User: The target is LglU, a lactoylglutathione lyase from Euryarchaeota, and the binder is an 82-residue minibinder.

Target sequence: MKVKYVTIIVDDMDKSAEFYTKVLGFEVEEVFDLPGGKIVLLGNGNETGFELIQNSTFKTGFYSVGLDVEDIHEELENFRKNNVEIAMEATRISVGMMARVIDPNGVNIVLIQHDEKE

Starting binder: GLLGLLEGFIKFAEELKTLARKRGKNDKEYKNFVNFVNIMVQDVKDKVKELGKDSKEAQAKLRDFIADAILDILRAIANLKQ

Folding the sequences together gives this model.
Amino acid sequence: MKVKYVTIIVDDMDKSAEFYTKVLGFEVEEVFDLPGGKIVLLGNGNETGFELIQNSTFKTGFYSVGLDVEDIHEELENFRKNNVEIAMEATRISVGMMARVIDPNGVNIVLIQHDEKE
Amino acid sequence: GLLGLLEGFIKFAEELKTLARKRGKNDKEYKNFVNFVNIMVQDVKDKVKELGKDSKEAQAKLRDFIADAILDILRAIANLKQ
Repeated sequence: MKVKYVTIIVDDMDKSAEFYTKVLGFEVEEVFDLPGGKIVLLGNGNETGFELIQNSTFKTGFYSVGLDVEDIHEELENFRKNNVEIAMEATRISVGMMARVIDPNGVNIVLIQHDEKE
Repeated sequence: GLLGLLEGFIKFAEELKTLARKRGKNDKEYKNFVNFVNIMVQDVKDKVKELGKDSKEAQAKLRDFIADAILDILRAIANLKQ
């Protein structure tokens, strides 16, 4: 499995995106302006990037680590054996399967198994 | 109350289904997203039943549950472009 995105809830997207771009040197990869909130994806040529989410109902700060996995059902089976809290079971999304688990400190861990490209 | 929070979430979910029709590459991607959202709505409905009596504590728990569901839906719709 690979760490893909760190997700951070922000209260001012312009100010936050400026920090990640101008101060940290990341580049905006994609912007989503959605009814539920704004999402900005940031990368710098490496495999791991940032996902900034602005929505007024969420507490600001670190929310989750996103992991790309090869076999989400195998990972969830291992998590059950280890008494890991599963917050959302593997569920179909457009690009594959997504699940969410909670680490021993209450951190959200989002798992995505991508479909093979055709 | 609990039902008011549920109704608000359902309205949000319907708005995102409408947006997803525009962003999907094809009918399969749209249908997968709609099914995902419907599952999230059912999970929130089940949470309302679990919480039972409408109280300030129950409302706070439901708000936290809905917040997580909203973020899961936002991530799912963001992936429609991939």

What site does the binder cover?

Reply: Its three helices lie across the target's strands and adjoining loops. Helix 1 meets target L34, P35 and G36, and helix 2 follows the loop from target M88 to S94. Helix 3 covers a largely hydrophobic surface that also holds the charged target residues E51 and R100. All structures and binding outcomes here are computed predictions, with no laboratory measurement behind them. Each trial is compared with the parent, meaning the best design so far.

User: Should I expect F33->A to leave binding intact, or change it?

Reply: Leave it intact, by the prediction. In helix 2, F33 only grazes target S94, and alanine makes no steady contact. Binder E29 also slips off that serine, but the ring seems to contribute little. The parent stays.

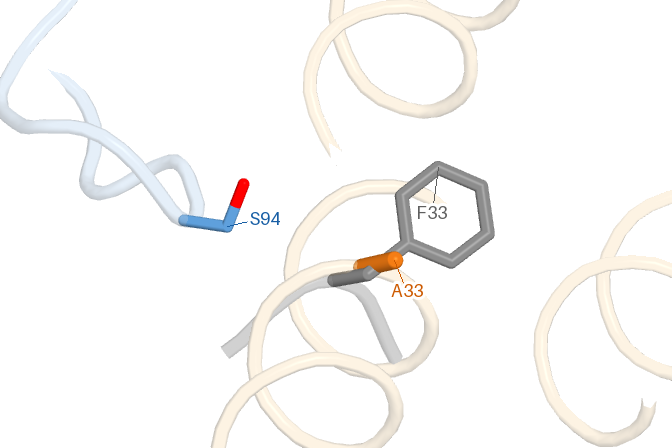
F33->A beside target S94, with the old side chain gray, the new one orange and target residues blue. These views use one predicted model apiece and draw its polar contacts as dashes; the text counts only contacts that most of the models share.

User: What is the expected binding outcome of L19->V, F36->L and L74->Q?

Reply: Probably diminished binding, so all three are dropped. In the parent, L19 and L74 flank target L34, while F36 rests against target M88, T91, I93 and M98. The variant cannot be placed reliably on the target, so its contacts are unknown. Lost hydrophobic packing is a plausible cause, though no single mutation can be blamed.

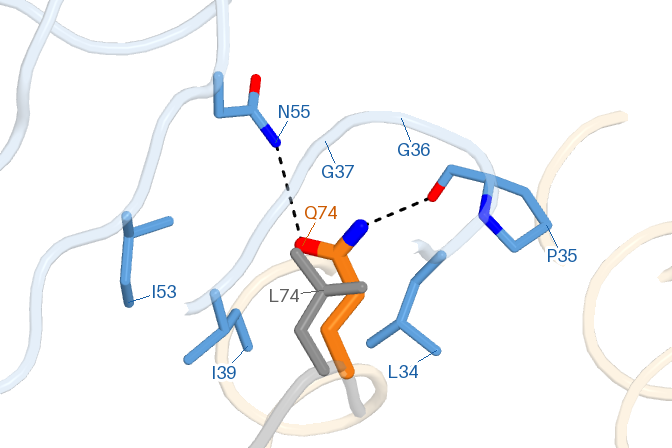
L74->Q near target L34, G36, I39 and I53.

User: Assuming the L71->F variant were built, would it beat the parent at binding?

Reply: Most likely yes, by a wide margin. In helix 3, leucine touches target I9, I53, F58 and Y63. Phenylalanine gives up the first of these and adds target R100 and V110, so the broad ring probably fills this partly aromatic pocket better. Contacts shift elsewhere too, including a new salt bridge from binder R23 to target E30. This becomes the parent.

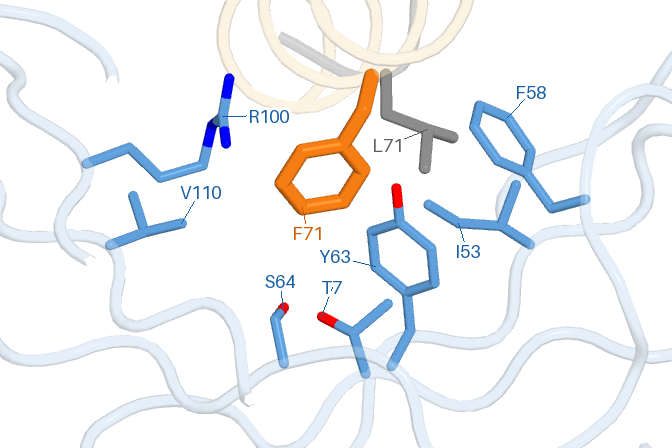
L71->F among target I53, F58, Y63, R100 and V110.

User: Would E29->Q, R75->Q and N79->F change binding or leave it intact?

Reply: They are predicted to leave it intact. Q29 still touches target S94. Q75 replaces a salt bridge to target E51 with a hydrogen bond and loses target V110, while F79 extends from target V95 to I93, I112 and H114. Gains and losses may cancel, and none of the three is kept.

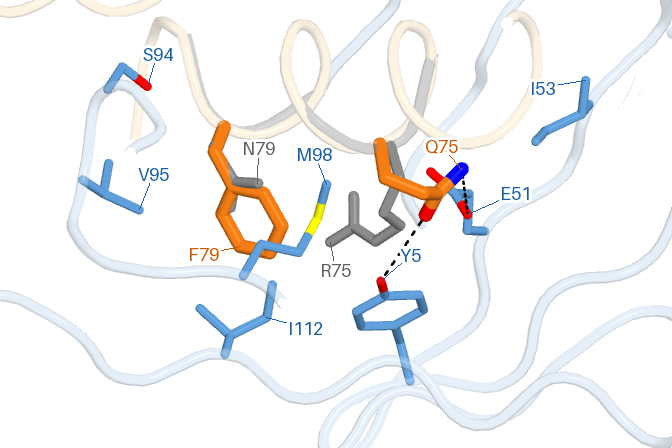
R75->Q and N79->F with target E51, V95, M98 and I112.

User: What should I expect from L19->A, E29->K and I70->Q?

Reply: Probably weaker binding, so the parent stays. A19 loses leucine's hold on target L34 and P35, while K29 remains against target S94. Q70 keeps target F58 and adds hydrogen bonds to target N55 and T57. Binder R23, however, loses target E30 and F32. New hydrogen bonds must repay the cost of shedding water and may not offset these losses.

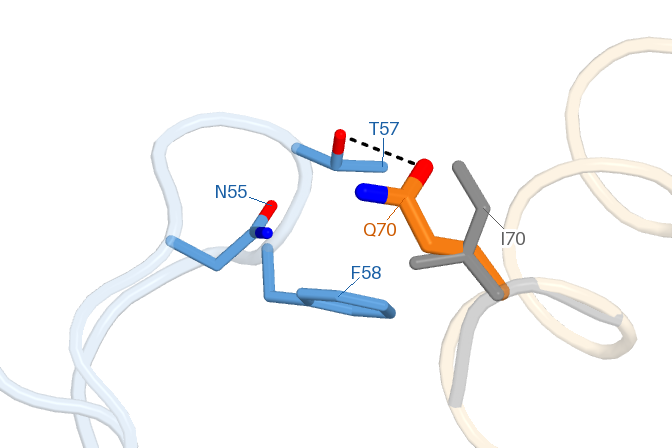
I70->Q beside target N55, T57 and F58.

User: Would a variant with F36->T, F71->V and A78->V outbind the parent?

Reply: Probably not; it would fall far short. T36 gains a hydrogen bond to the backbone of target R92 but loses target M88, I93 and M98. V71 no longer reaches target R100 or V110, and V78 touches target F32 and I39 just as alanine does. Removing two packed rings is the likeliest cause, though their effects cannot be separated. The set is discarded.

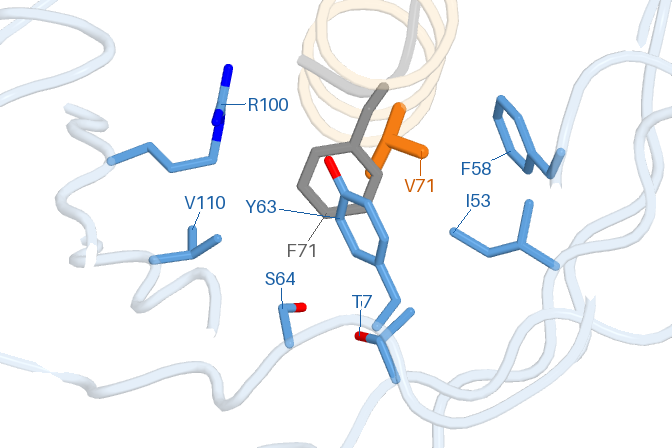
F71->V among target I53, F58, Y63, R100 and V110.

User: Should F12->Y, R23->Y and R75->Q leave binding as it is, or change it?

Reply: Change it for the better, according to the prediction. F12 only brushes target P35, whereas Y12 rests on it and hydrogen-bonds to its backbone and to target N55. Y23 gives up the salt bridge to target E30, stays on target F32, and bonds to the backbone of target D33 instead of V31. Q75 again hydrogen-bonds to target E51. The tyrosines may anchor helix 1 by combining packing with polar bonds, but the credit belongs to the set, which forms the new parent.

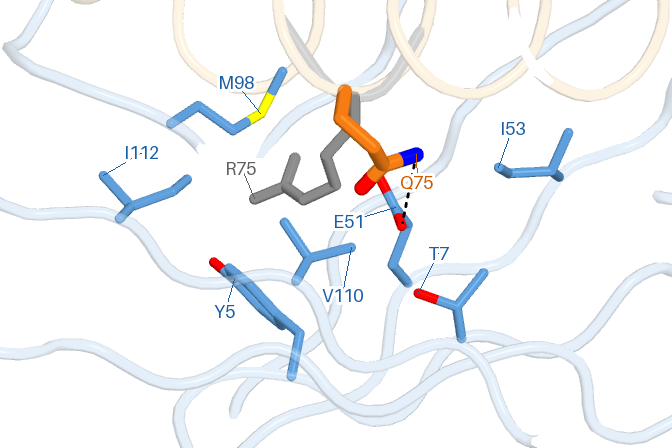
R75->Q with target Y5, E51, M98 and V110.

User: What is the likely outcome of F71->Y, L74->W and L80->T?

Reply: Probably unchanged binding. Y71 hydrogen-bonds to target S64 but loses target I53 and V110. W74 leaves target F58 and spreads over target L34, G36 through I39, I53 and N55. T80, like leucine, only skims the surface. The wider footprint brings no predicted advantage, so the parent stays.

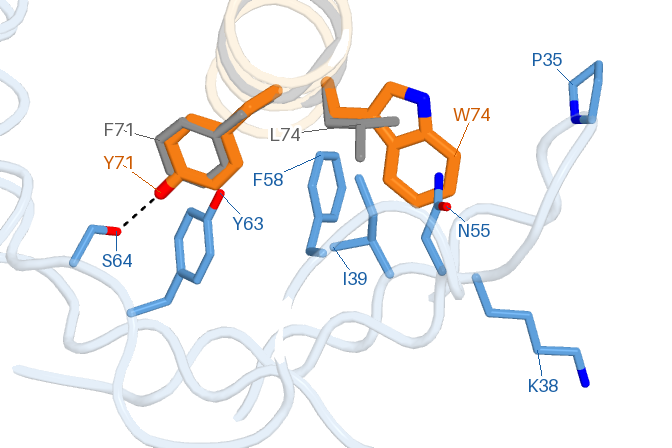
F71->Y and L74->W near target I39, N55, F58, Y63 and S64.

User: If L80->S were built alone, would it beat the parent?

Reply: Probably not; they'd be even. Near the end of helix 3, leucine grazes target S94, and serine only brushes target F32, S94 and V95. There seems to be little packing to lose here. L80 remains.

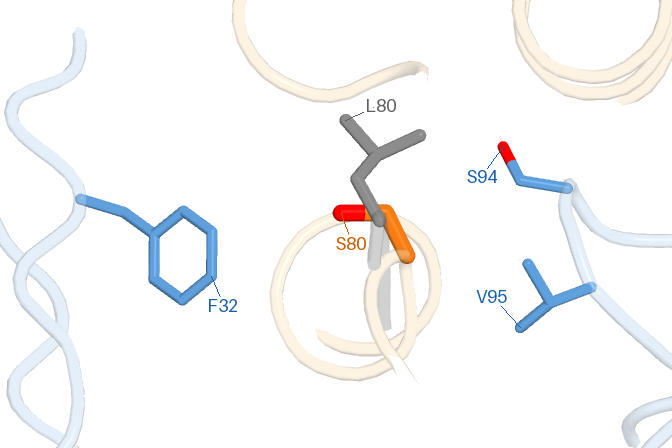
L80->S near target F32, S94 and V95.

User: Should I expect Q75->E to preserve binding or alter it?

Reply: Expect it to be preserved. Glutamine hydrogen-bonds to target E51, whereas glutamate bonds to target Y5, and both touch target M98. Placing a negative charge beside target E51 would normally be unfavorable, but the bond to the tyrosine may compensate. The parent keeps Q75.

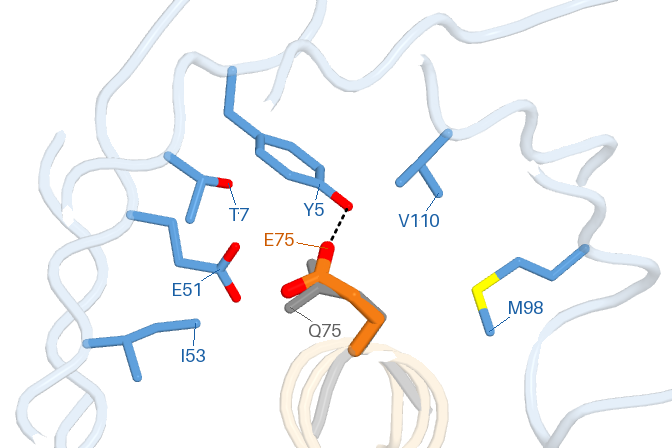
Q75->E beside target Y5, E51 and M98.

User: What is the expected result of A13->V, D68->E and N79->L?

Reply: Probably no change in binding. Neither residue at binder position 13 has a steady target contact. E68 turns a touch on target R100 into a salt bridge, and L79 keeps target I93 while trading V95 for I112. These exchanges show no net benefit and are not carried forward.

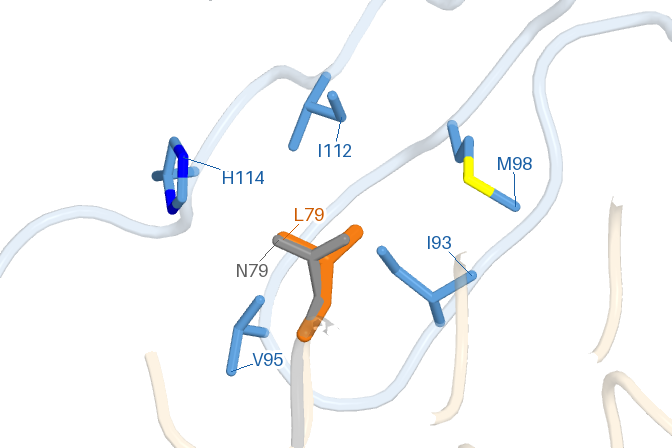
N79->L among target I93, V95 and I112.

User: Would an I77->M variant bind better than the parent?

Reply: Probably not; expect a tie. Both side chains lie against target F32 and L34, suggesting that this patch accepts either a branched or a flexible hydrophobic residue. I77 stays.

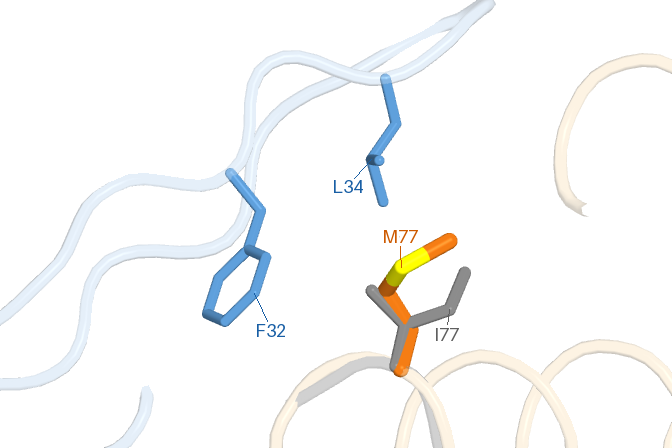
I77->M against target F32 and L34.

User: Do L19->A and N79->L together leave binding intact, or change it?

Reply: They are predicted to improve it, and both enter the parent. A19 keeps target P35 but loses L34, and binder L16 comes off target P35. L79 again swaps target V95 for I112, a hydrophobic setting that should suit leucine. Yet L19->A appears earlier in a losing set and N79->L in a neutral one. The accompanying residues seem to matter, and the contacts do not clearly explain the gain.

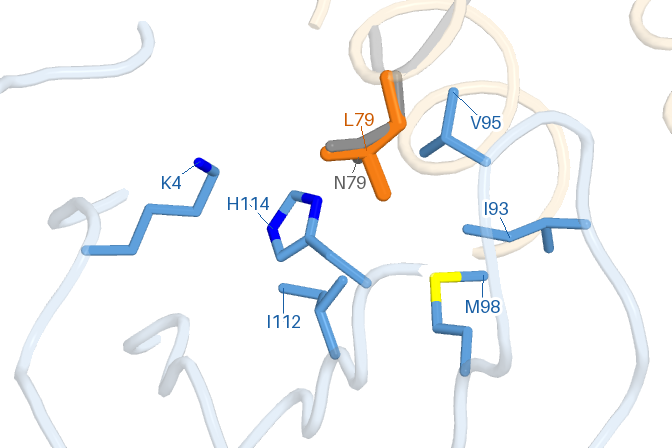
N79->L with target I93, V95, M98 and I112.

User: What binding outcome is expected for L3->K, E15->K and E29->K?

Reply: Probably much the same binding. Binder position 3 has no steady contact either way, K15 stays on target P35, and K29 stays on target S94. Neither glutamate has a salt bridge to the target to lose, which may explain why charge reversal is tolerated. The parent is unchanged.

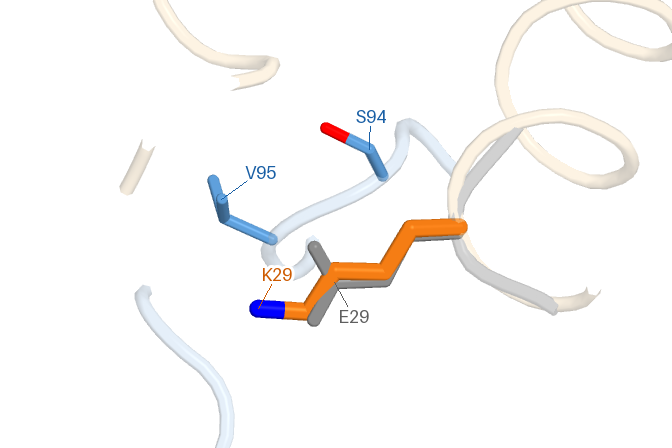
E29->K beside target S94 and V95.

User: Assuming A67->Q and A78->Y were built together, would they beat the parent?

Reply: Probably not; the two designs would be level. A67 hardly reaches target T57 and F58, while glutamine touches both and bonds to the threonine's backbone. Y78 exchanges alanine's contact with target I39 for target Y5, F32, L41 and E51. There appears to be room for these larger residues but no reward, so neither is kept.

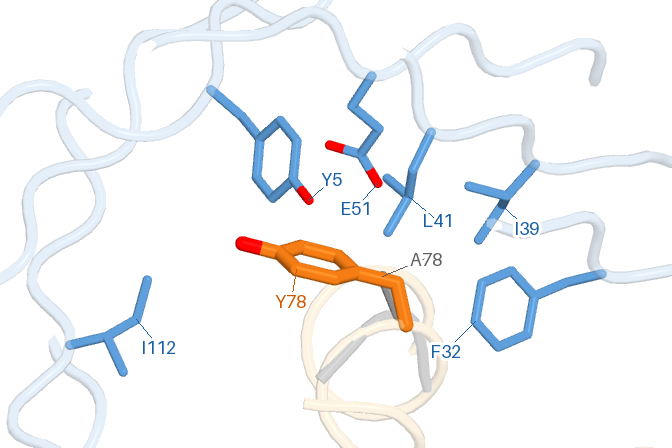
A78->Y among target Y5, F32, I39, L41 and E51.

User: Should I expect K25->R, F33->D and A78->L to leave binding intact, or change it?

Reply: Expect a large change for the worse. R25, in a binder loop, gains a salt bridge to target E118, D33 hydrogen-bonds to target S94, and L78 adds target F32 to I39. Meanwhile binder Y23 loses target F32 and D33, and binder A19 loses target P35. Leucine may crowd helix 1 away, or aspartate may unsettle the binder's own packing, but neither effect is isolated. The parent stays.

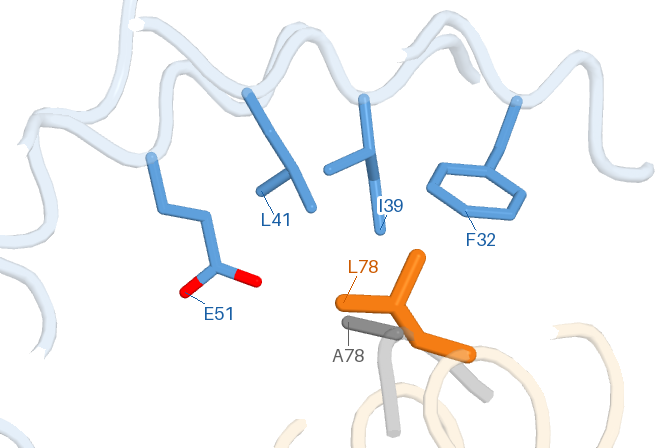
A78->L near target F32, I39, L41 and E51.

User: What is the expected outcome of E15->L and M40->V?

Reply: Probably unchanged binding. L15 touches target P35 as glutamate does, while the shorter V40 loses methionine's contact with target M88. That contact appears dispensable in this pairing. Neither mutation is adopted.

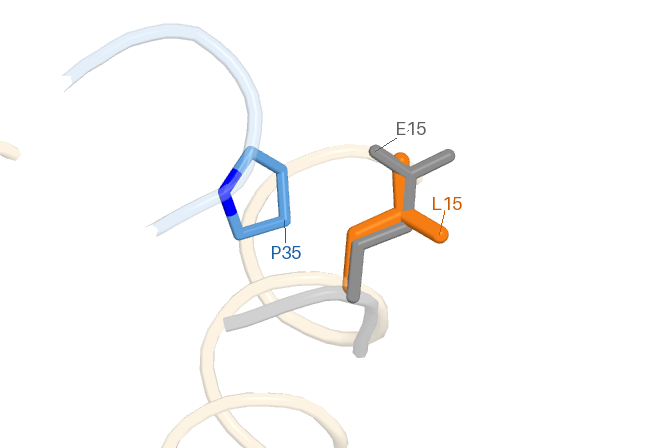
E15->L beside target P35.

User: Would a variant with E15->K, N32->L and L79->F beat the parent?

Reply: Probably not; they'd be about equal. K15 stays on target P35, and L32 keeps target R92 while adding S94. F79 retains target I93 and I112 and adds V95 and H114. Leucine may already supply the useful packing there, and the parent stands.

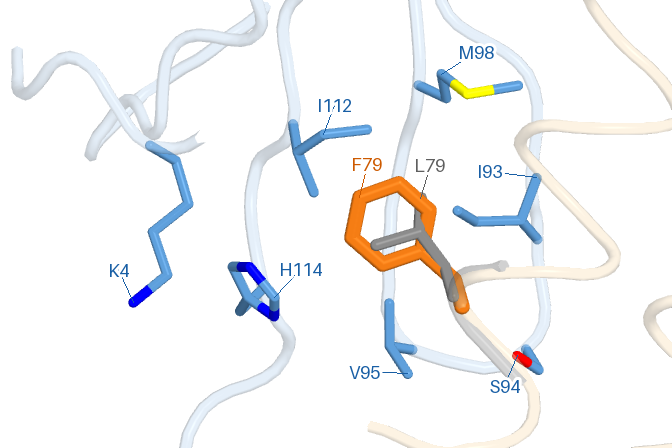
L79->F among target I93, V95, I112 and H114.

User: Which design ranks best overall?

Reply: The one carrying F12->Y, L19->A, R23->Y, L71->F, R75->Q and N79->L. It is predicted to bind far better than the start, with a confidently modelled interface.

Best binder: GLLGLLEGFIKYAEELKTAARKYGKNDKEYKNFVNFVNIMVQDVKDKVKELGKDSKEAQAKLRDFIADAIFDILQAIALLKQ

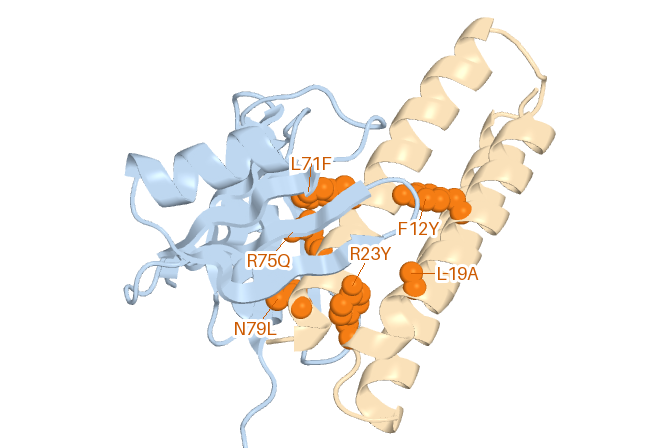
The whole final complex, with the target pale blue, the binder pale orange and side chains that differ from the start as orange spheres.

User: What does this target want from a binder?

Reply: The predictions most clearly favor an aromatic ring at binder position 71, in the pocket formed by target I53, F58, Y63, R100 and V110. Phenylalanine far outranks leucine there, and tyrosine is tolerated within a set. The best design also keeps F36 against target M88, T91, I93 and M98, and D72 paired with target R100, although neither is tested alone.

As parts of combinations, the predictions favor tyrosines at binder positions 12 and 23, which pack and hydrogen-bond along target F32 to P35. The same qualified support goes to a polar glutamine at 75 facing target E51, a small alanine at 19, and a hydrophobic leucine at 79 against target I93 and I112. Binder positions 15, 29, 77 and 80 accept the alternatives tried in the neutral variants.

The predictions argue against shrinking the rings at 36 and 71 together, against cutting hydrophobic packing on all three helices at once, and against combinations that pull binder position 23 off target F32. Extra hydrogen bonds or salt bridges elsewhere do not rescue variants that lose this packing.